The target is alkaline shock protein 23 from bacteria.

Target sequence: MADGKEYVSRPDELGNIHISEEVLAVIAAAAAMEVEGVGSLAANLGSDIAELLGGKKNLSKGIHIAVEEESIRVDVSLLIKYGYTIIDVAKEVQNAVYSAIENTSGLTVECVNVHVLGVAFDRDGKKAQ

Starting minibinder: PPPDVLLKKSEKIIKKIIKTLKRFYEGYEFKLKYEGNNVYVYIYENGKLVRVFPLITVEEKNQ

All structures and binding effects here are computed rather than measured, with each verdict reflecting how a model rates the predicted interface.

The first mutant is E26D, at a binder loop glutamate with no lasting contact with the target. With this swap, the binder's predicted hold is essentially unchanged. Asp26 makes no stable contact either, so shortening the side chain while keeping its charge probably changes little that the target sees. The starting design remains the parent sequence, meaning the best so far and the base for the next mutant.

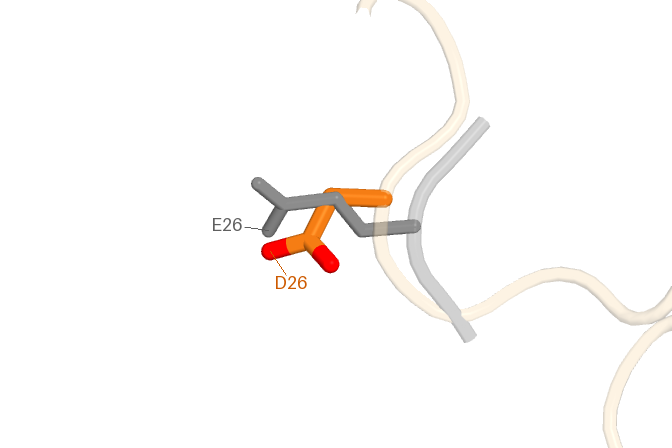
E26D, with the old side chain gray and the new one orange; target residues are blue in close-ups, but none is near enough here. Here and below, any dashes link polar atoms that lie close in one sampled model; the discussion ignores those that don't recur across predictions.

Next is I13T+L55Y. The binder's helical Ile13 rests against target Arg10 and Ile17, while Leu55, on its third strand, touches target Val23 and pairs its backbone with Ser20. In this variant, binding is predicted to be far weaker than in the parent sequence, and the pair is dropped. The model cannot place the binder reliably. Threonine may offer too little nonpolar surface, or tyrosine may be too bulky, but the effects can't be separated.

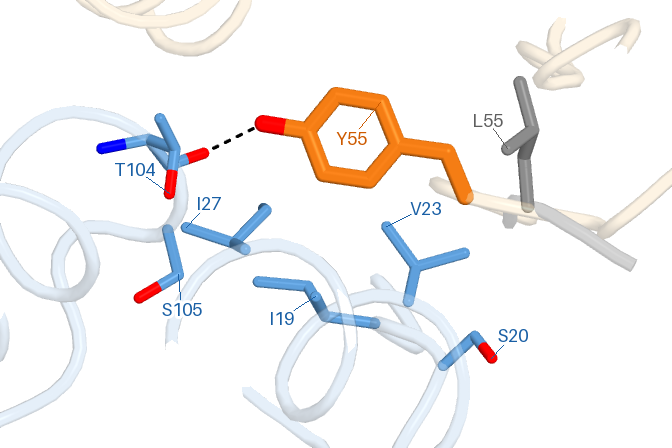
L55Y among target Ile19, Ser20, Val23, Ile27, Thr104 and Ser105.

K9R changes a helix lysine that lies against target Asp12 and forms salt bridges with Asp12 and Glu13. It leaves the modelled hold about as it was, and isn't kept. Arg9 retains the Asp12 interactions but not the Glu13 bridge. Elsewhere, binder Lys61 gains a hydrogen bond to the target's Glu13 backbone, and binder Ile13 loses target Ile17. Either positive side chain seems to suit this acidic loop.

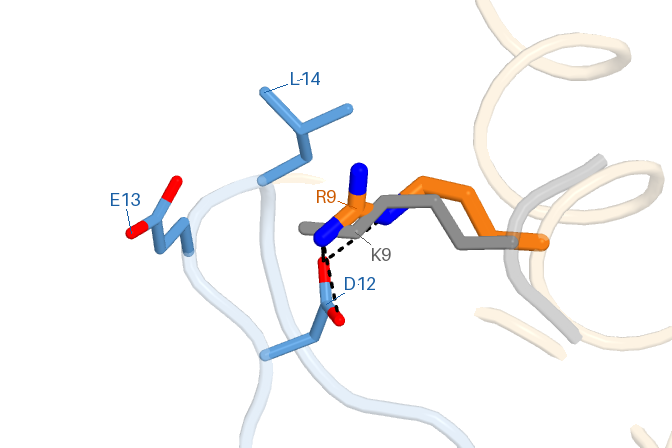
K9R beside target Asp12, Glu13 and Leu14.

I56R+K61I replaces binder Ile56, which sits on target Ile17 and Ile19, and binder Lys61, which runs along target Glu13 to Gly15 and pairs backbones with Leu14. The combination greatly weakens predicted binding and is discarded. No dependable binding geometry emerges. Putting a charge against two isoleucines is a plausible cause, though the Lys61 swap could also contribute.

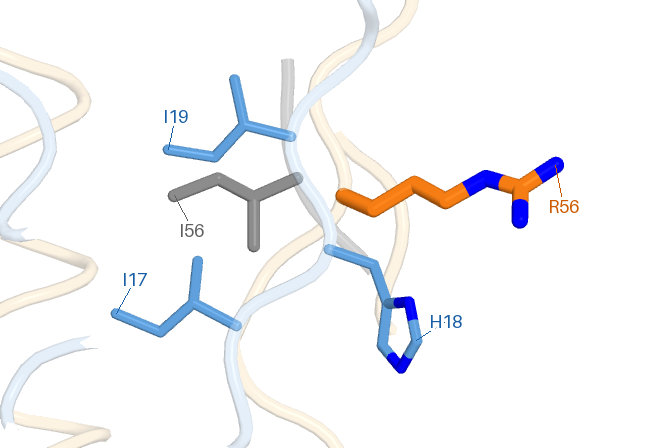
I56R with target Ile17, His18 and Ile19.

In R23L+P54L, the outgoing arginine forms a salt bridge with target Glu34, and the proline touches target Tyr7 and Ser20, hydrogen bonding to the latter through its backbone. With both swaps, the computed hold hardly changes, so the parent sequence stands. Leu23 has no regular partner, and Leu54 keeps only the Ser20 hydrogen bond. Either the lost contacts are worth little or the swaps offset each other.

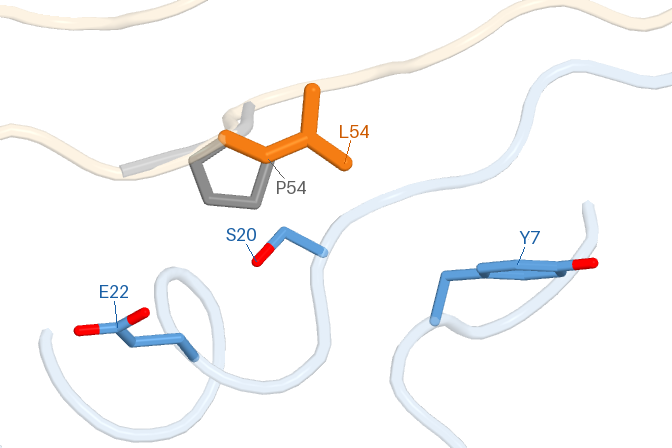
P54L near target Tyr7, Ser20 and Glu22.

R23E reverses the charge of that same binder arginine opposite target Glu34. In this variant, predicted binding is about as strong as in the parent sequence, which is retained. The new glutamate has no persistent target contact. Since even an acid is tolerated, the salt bridge probably adds little, as is common for ion pairs exposed to water.

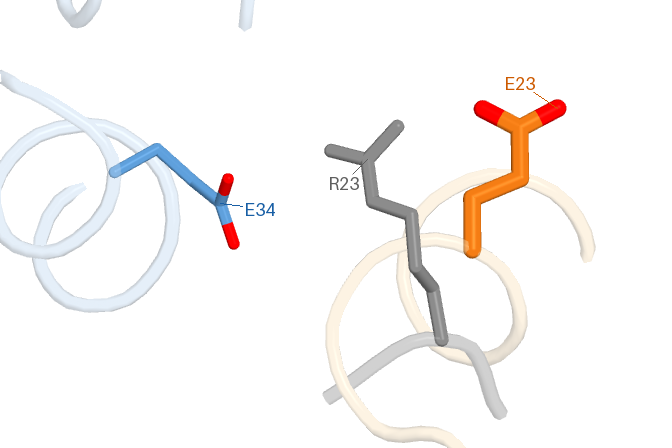
R23E opposite target Glu34.

L6M+I13N alters two binder helix residues: Leu6 nestles among target Asp12, Leu14, Gly15 and Ile17, and Ile13 meets target Arg10 and Ile17. The pair leaves the predicted hold looser and is set aside. The modelled placement is too uncertain to read contacts from. Both mutants with a polar residue at binder position 13 have now lost ground, suggesting a nonpolar preference, but each carries another swap.

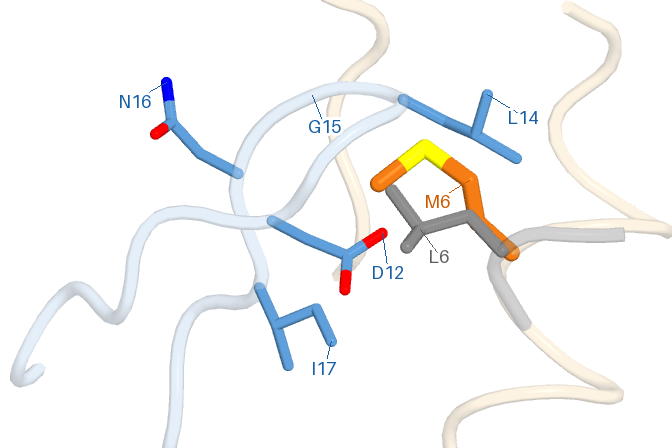
L6M with target Asp12, Leu14, Gly15, Asn16 and Ile17.

F53L removes an aromatic ring on the binder's third strand that leans on target Glu22 and Val23. It strengthens predicted binding, and this mutant becomes the parent sequence. Leu53 touches target Glu22 and Val26. Binder Lys61 gains a hydrogen bond to the target's Glu13 backbone, while binder Lys9 loses its Glu13 bridge and binder Pro54 comes off target Tyr7. Leucine may fit the target helix more comfortably in this particular background.

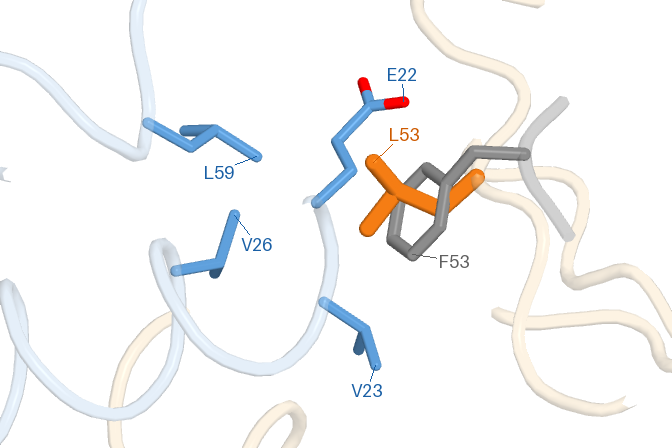
F53L against target Glu22, Val23, Val26 and Leu59.

Y40I+E60D involves binder Tyr40, which has no consistent target contact, and Glu60, which only grazes target Leu14 and Gly15. With these swaps, the expected hold stays much the same, and neither is carried forward. Ile40 is also unengaged, and Asp60 skims the same loop. Binder Leu53 gains target Val23 as binder Leu6 loses target Ile17. Neither swapped side chain appears to bear much load here.

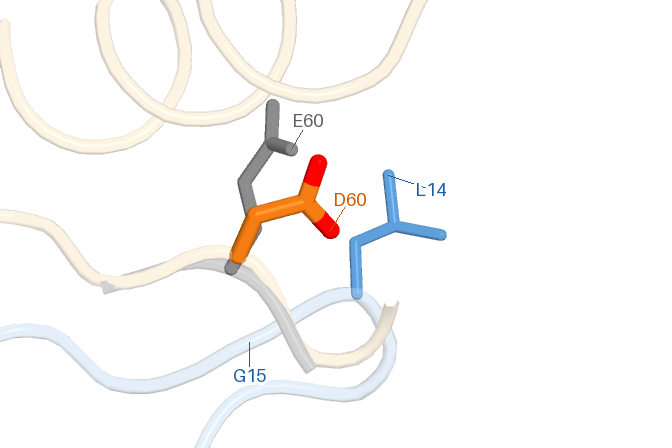
E60D next to target Leu14 and Gly15.

Y25T shrinks a binder loop tyrosine that contacts target Val26 and Leu59. In this variant, the modelled association is roughly as strong as in the parent sequence, so tyrosine stays. Thr25 no longer engages the target, while binder Arg51 picks up a hydrogen bond to the backbone of target Lys57. The ring's contacts may be dispensable, or the new bond may compensate.

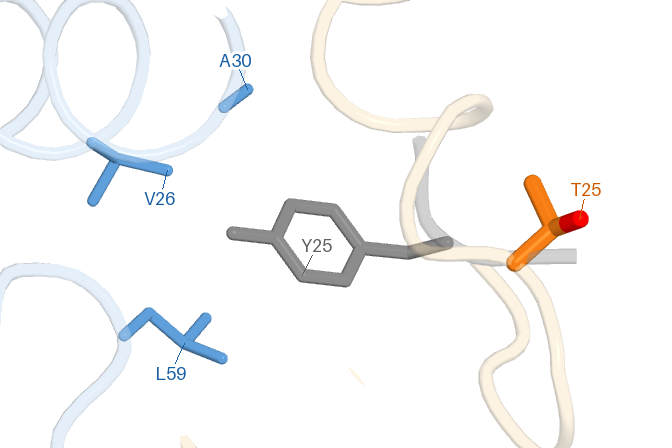
Y25T with target Val26, Ala30 and Leu59.

Now take I13M+T57V. In the current parent sequence, Ile13 touches target Arg10, Ile17 and Ile19, while Thr57 lies against target Tyr7 and His18 and pairs backbones with His18. The swaps leave the predicted hold tighter, and both are kept. Met13 retains target Ile17 and Ile19 and trades Arg10 for Ser105, while Val57 reproduces the threonine's contacts. Flexible methionine may fill its space better, and valine's methyl in place of a hydroxyl may suit the neighboring rings. Neither can be credited alone.

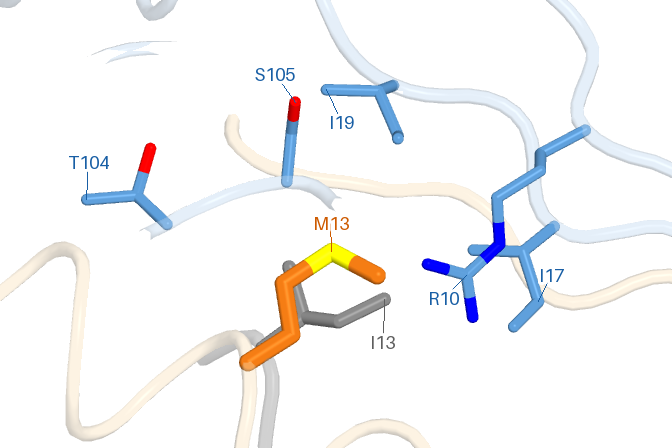
I13M among target Arg10, Ile17, Ile19, Thr104 and Ser105.

T20I+P54A changes a helix threonine resting on target Ile27 and the strand proline that touches and hydrogen bonds to target Ser20. Together they greatly strengthen predicted binding, giving a new parent sequence. Ile20 reaches target Thr104 as well as Ile27, and the Ala54 backbone bonds to target Ser20 and Glu22. Binder Tyr40 now touches and hydrogen bonds to target Asp3, and the binder's Val52 backbone bonds to target Lys5.

Isoleucine adds nonpolar surface, while alanine supplies the backbone NH that proline lacks. Both could help, although the earlier Leu54 also had that NH and showed no Glu22 bond, so removing proline is probably not the whole explanation.

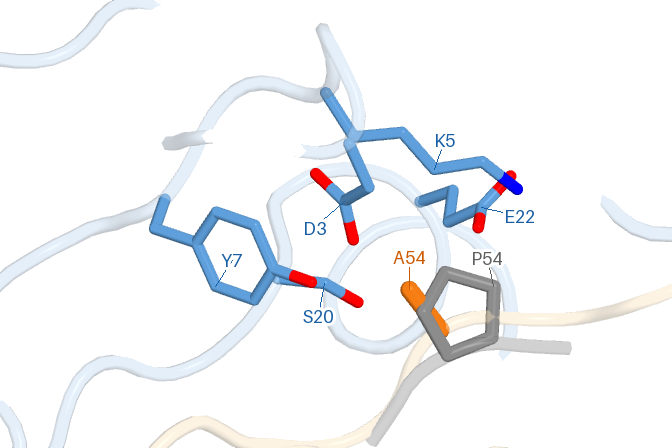
P54A with target Asp3, Lys5, Tyr7, Ser20 and Glu22.

L53F+E59D acts on binder Leu53, now touching only target Glu22, and Glu59, which pairs backbones with target Asn16 and hydrogen bonds to His18. With this pair, the computed hold loosens sharply, and the mutant is dropped. Phe53 contacts target Glu22, Val23 and Leu59, while Asp59 keeps the backbone pairing but loses His18. Binder Val5, Lys9 and Tyr25 lose their packing with target Leu14, Asp12 and Val26 respectively, though binder Phe24 gains target Leu59. Aspartate may simply be too short to reach the histidine.

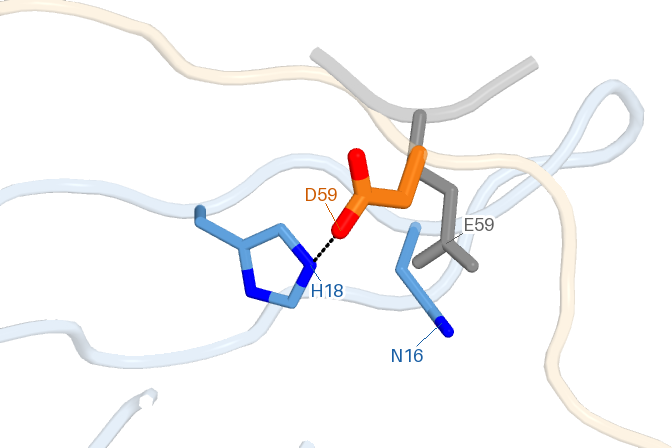
E59D beside target Asn16 and His18.

L53F alone replaces the same leucine next to target Glu22. In this variant, predicted binding is about as strong as in the parent sequence, which keeps leucine. Phe53 touches target Glu22 and Val23. Binder Phe24 gains contacts with target Val26, Lys57 and Leu59, while binder Tyr25 and Val52 give some up. Leucine's earlier advantage thus seems to depend on context, and the preceding loss points to E59D, alone or in combination with phenylalanine.

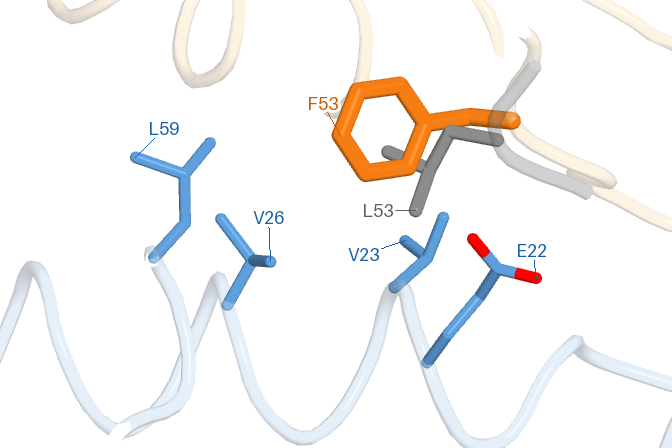
L53F with target Glu22, Val23, Val26 and Leu59.

L6E puts an acid in place of the binder leucine tucked against target Asp12, Leu14, Gly15 and Ile17. It leaves the predicted hold far looser, so Leu6 stays. The model finds no convincing arrangement for the complex. A carboxylate would likely pay to shed water beside Leu14 and Ile17, and could also be repelled by Asp12.

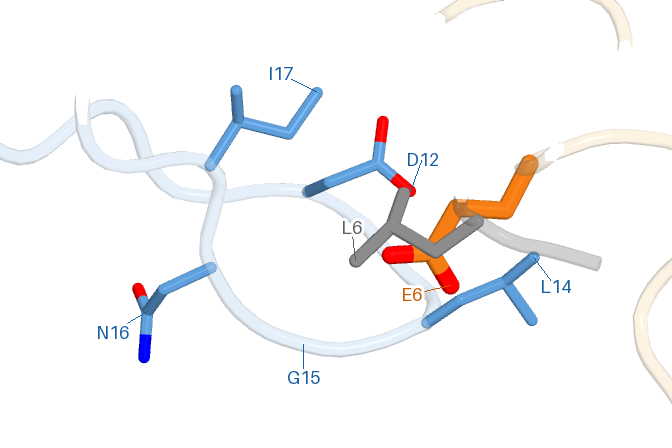
L6E laid onto the parent's pose, with target Asp12, Leu14, Gly15, Asn16 and Ile17.

L55W enlarges the binder leucine that contacts target Val23 and pairs backbones with Ser20. It severely weakens modelled binding and is not kept. There is no trustworthy pose to inspect, but tryptophan is still hydrophobic, so size or shape is the likely problem. A large ring could pry the paired strands apart, which would also fit the earlier mutant containing Tyr55.

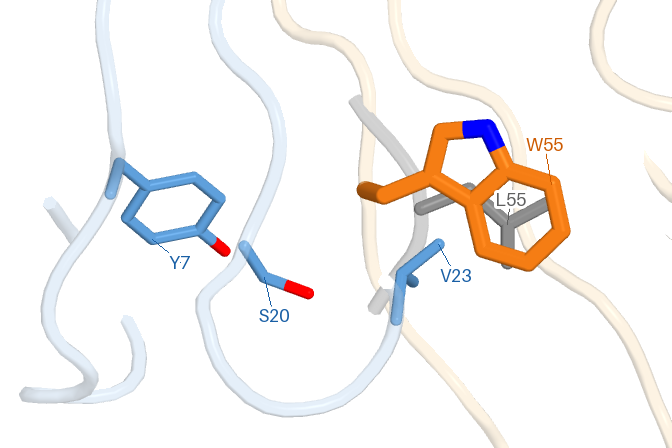
L55W near target Tyr7, Ser20 and Val23.

A54K+V57K adds two lysines to the binder's third strand, where Ala54 bonds through its backbone to target Ser20 and Glu22, and Val57 lies on target Tyr7 and His18. With these swaps, the predicted hold loosens, and the parent sequence stands. Both lysines preserve those contacts, and Lys54 adds packing with target Tyr7 and a salt bridge to Glu6. Binder Tyr28 also bonds to the target's own Lys57. However, binder Tyr40 and Val52 release target Asp3 and Lys5, a loss that may outweigh the gains.

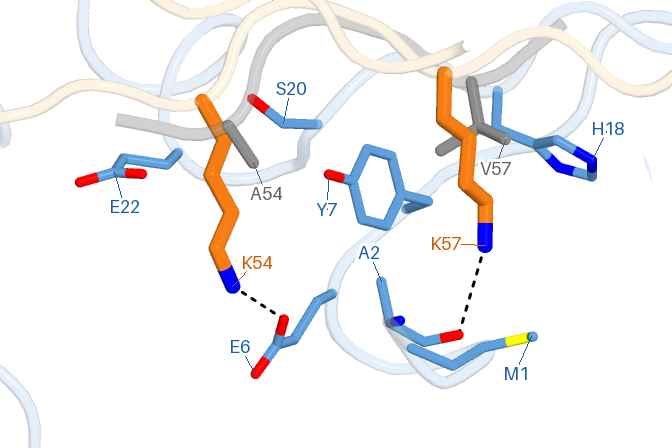
A54K+V57K with target residues including Glu6, Tyr7, His18, Ser20 and Glu22.

K22E flips the charge of a binder helix lysine with no regular target partner. In this variant, computed binding is about as strong as in the parent sequence, and the swap isn't adopted. The glutamate also stays clear of the target, which probably explains the tolerance. Binder Tyr25 loses target Val26 at no evident cost.

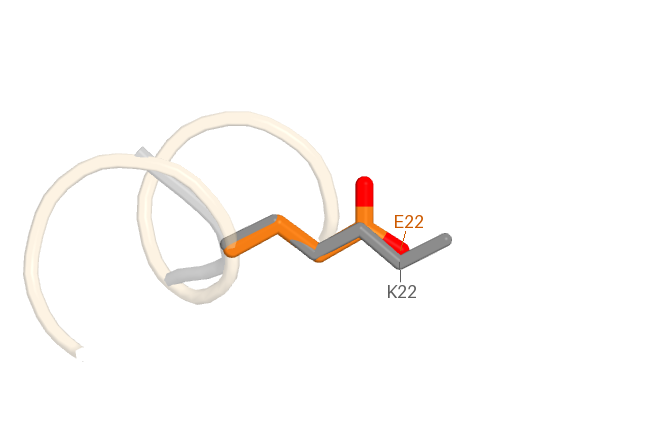
K22E, with no target residue near enough to draw.

F30L changes a phenylalanine on the binder's first strand that makes no sustained target contact. It leaves the predicted hold tighter and is carried forward. Leu30 doesn't engage the target either, but other contacts shift. Binder Leu21 and Phe24 gain target Val26, and binder Ala54 gains target Lys5. Meanwhile, binder Ile17 loses target Val23, and binder Tyr25 loses target Val26 and its hydrogen bond to the Leu59 backbone. Repacking within the binder may reseat its helix, though the contacts don't directly explain the gain.

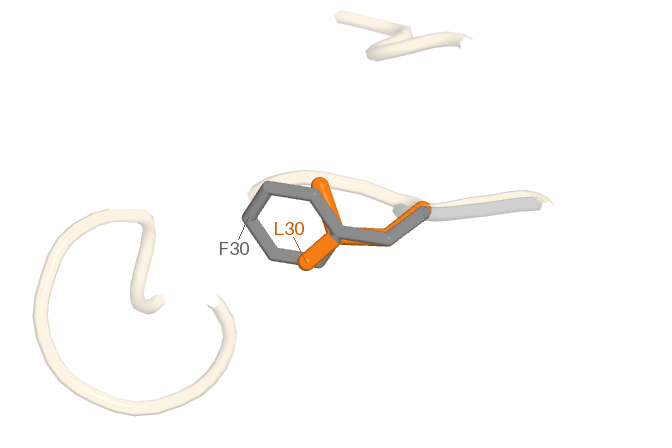
F30L, with no target residue within drawing range.

That mutant is the best design overall. It carries I13M+T20I+F30L+F53L+P54A+T57V and is predicted to bind far better than the start, with a confidently modelled interface.

Final sequence: PPPDVLLKKSEKMIKKIIKILKRFYEGYELKLKYEGNNVYVYIYENGKLVRVLALIVVEEKNQ

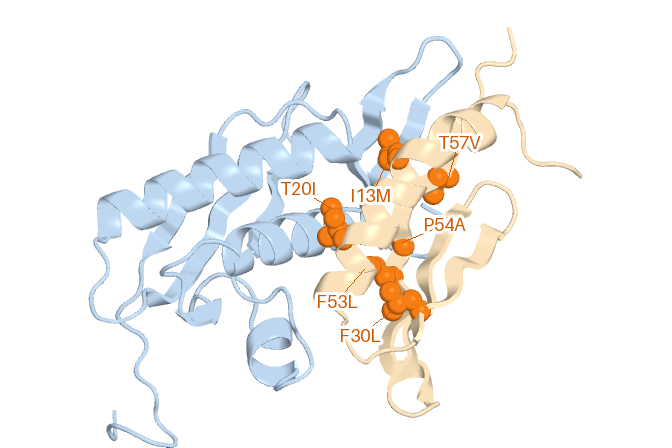
The final complex, with the target pale blue, the binder pale orange and side chains that differ from the start as orange spheres.

For this target, the predictions favor a binder strand that pairs with the target's backbone, alongside a helix with a nonpolar face. Binder positions 55, 57, 59 and 61 pair with target Ser20, His18, Asn16 and Leu14 respectively. The favored strand has leucine at 55 against target Val23, isoleucine at 56 over target Ile17 and Ile19, and glutamate at 59 to reach target His18. On the helix, the favored residues are Leu6 by the target's Leu14 loop, Met13 on target Ile17 and Ile19, and Ile20 on target Ile27, with lysine or arginine at 9 facing target Asp12. Bear in mind that binder Met13 and Val57 are supported only as a pair, as are Ile20 and Ala54. Binder Leu30 seems to help indirectly, and Leu53 only in some backgrounds.

The predictions argue against an acid at binder position 6 or a bulky ring at 55. With less certainty, because the swaps come in pairs, they also disfavor small polar residues at 13, arginine at 56, aspartate at 59, and lysines at 54 and 57 together. Binder positions 22, 23, 25 and 26 tolerate the swaps tried, so the modelled priorities are intact strand pairing and well-sized nonpolar side chains around it.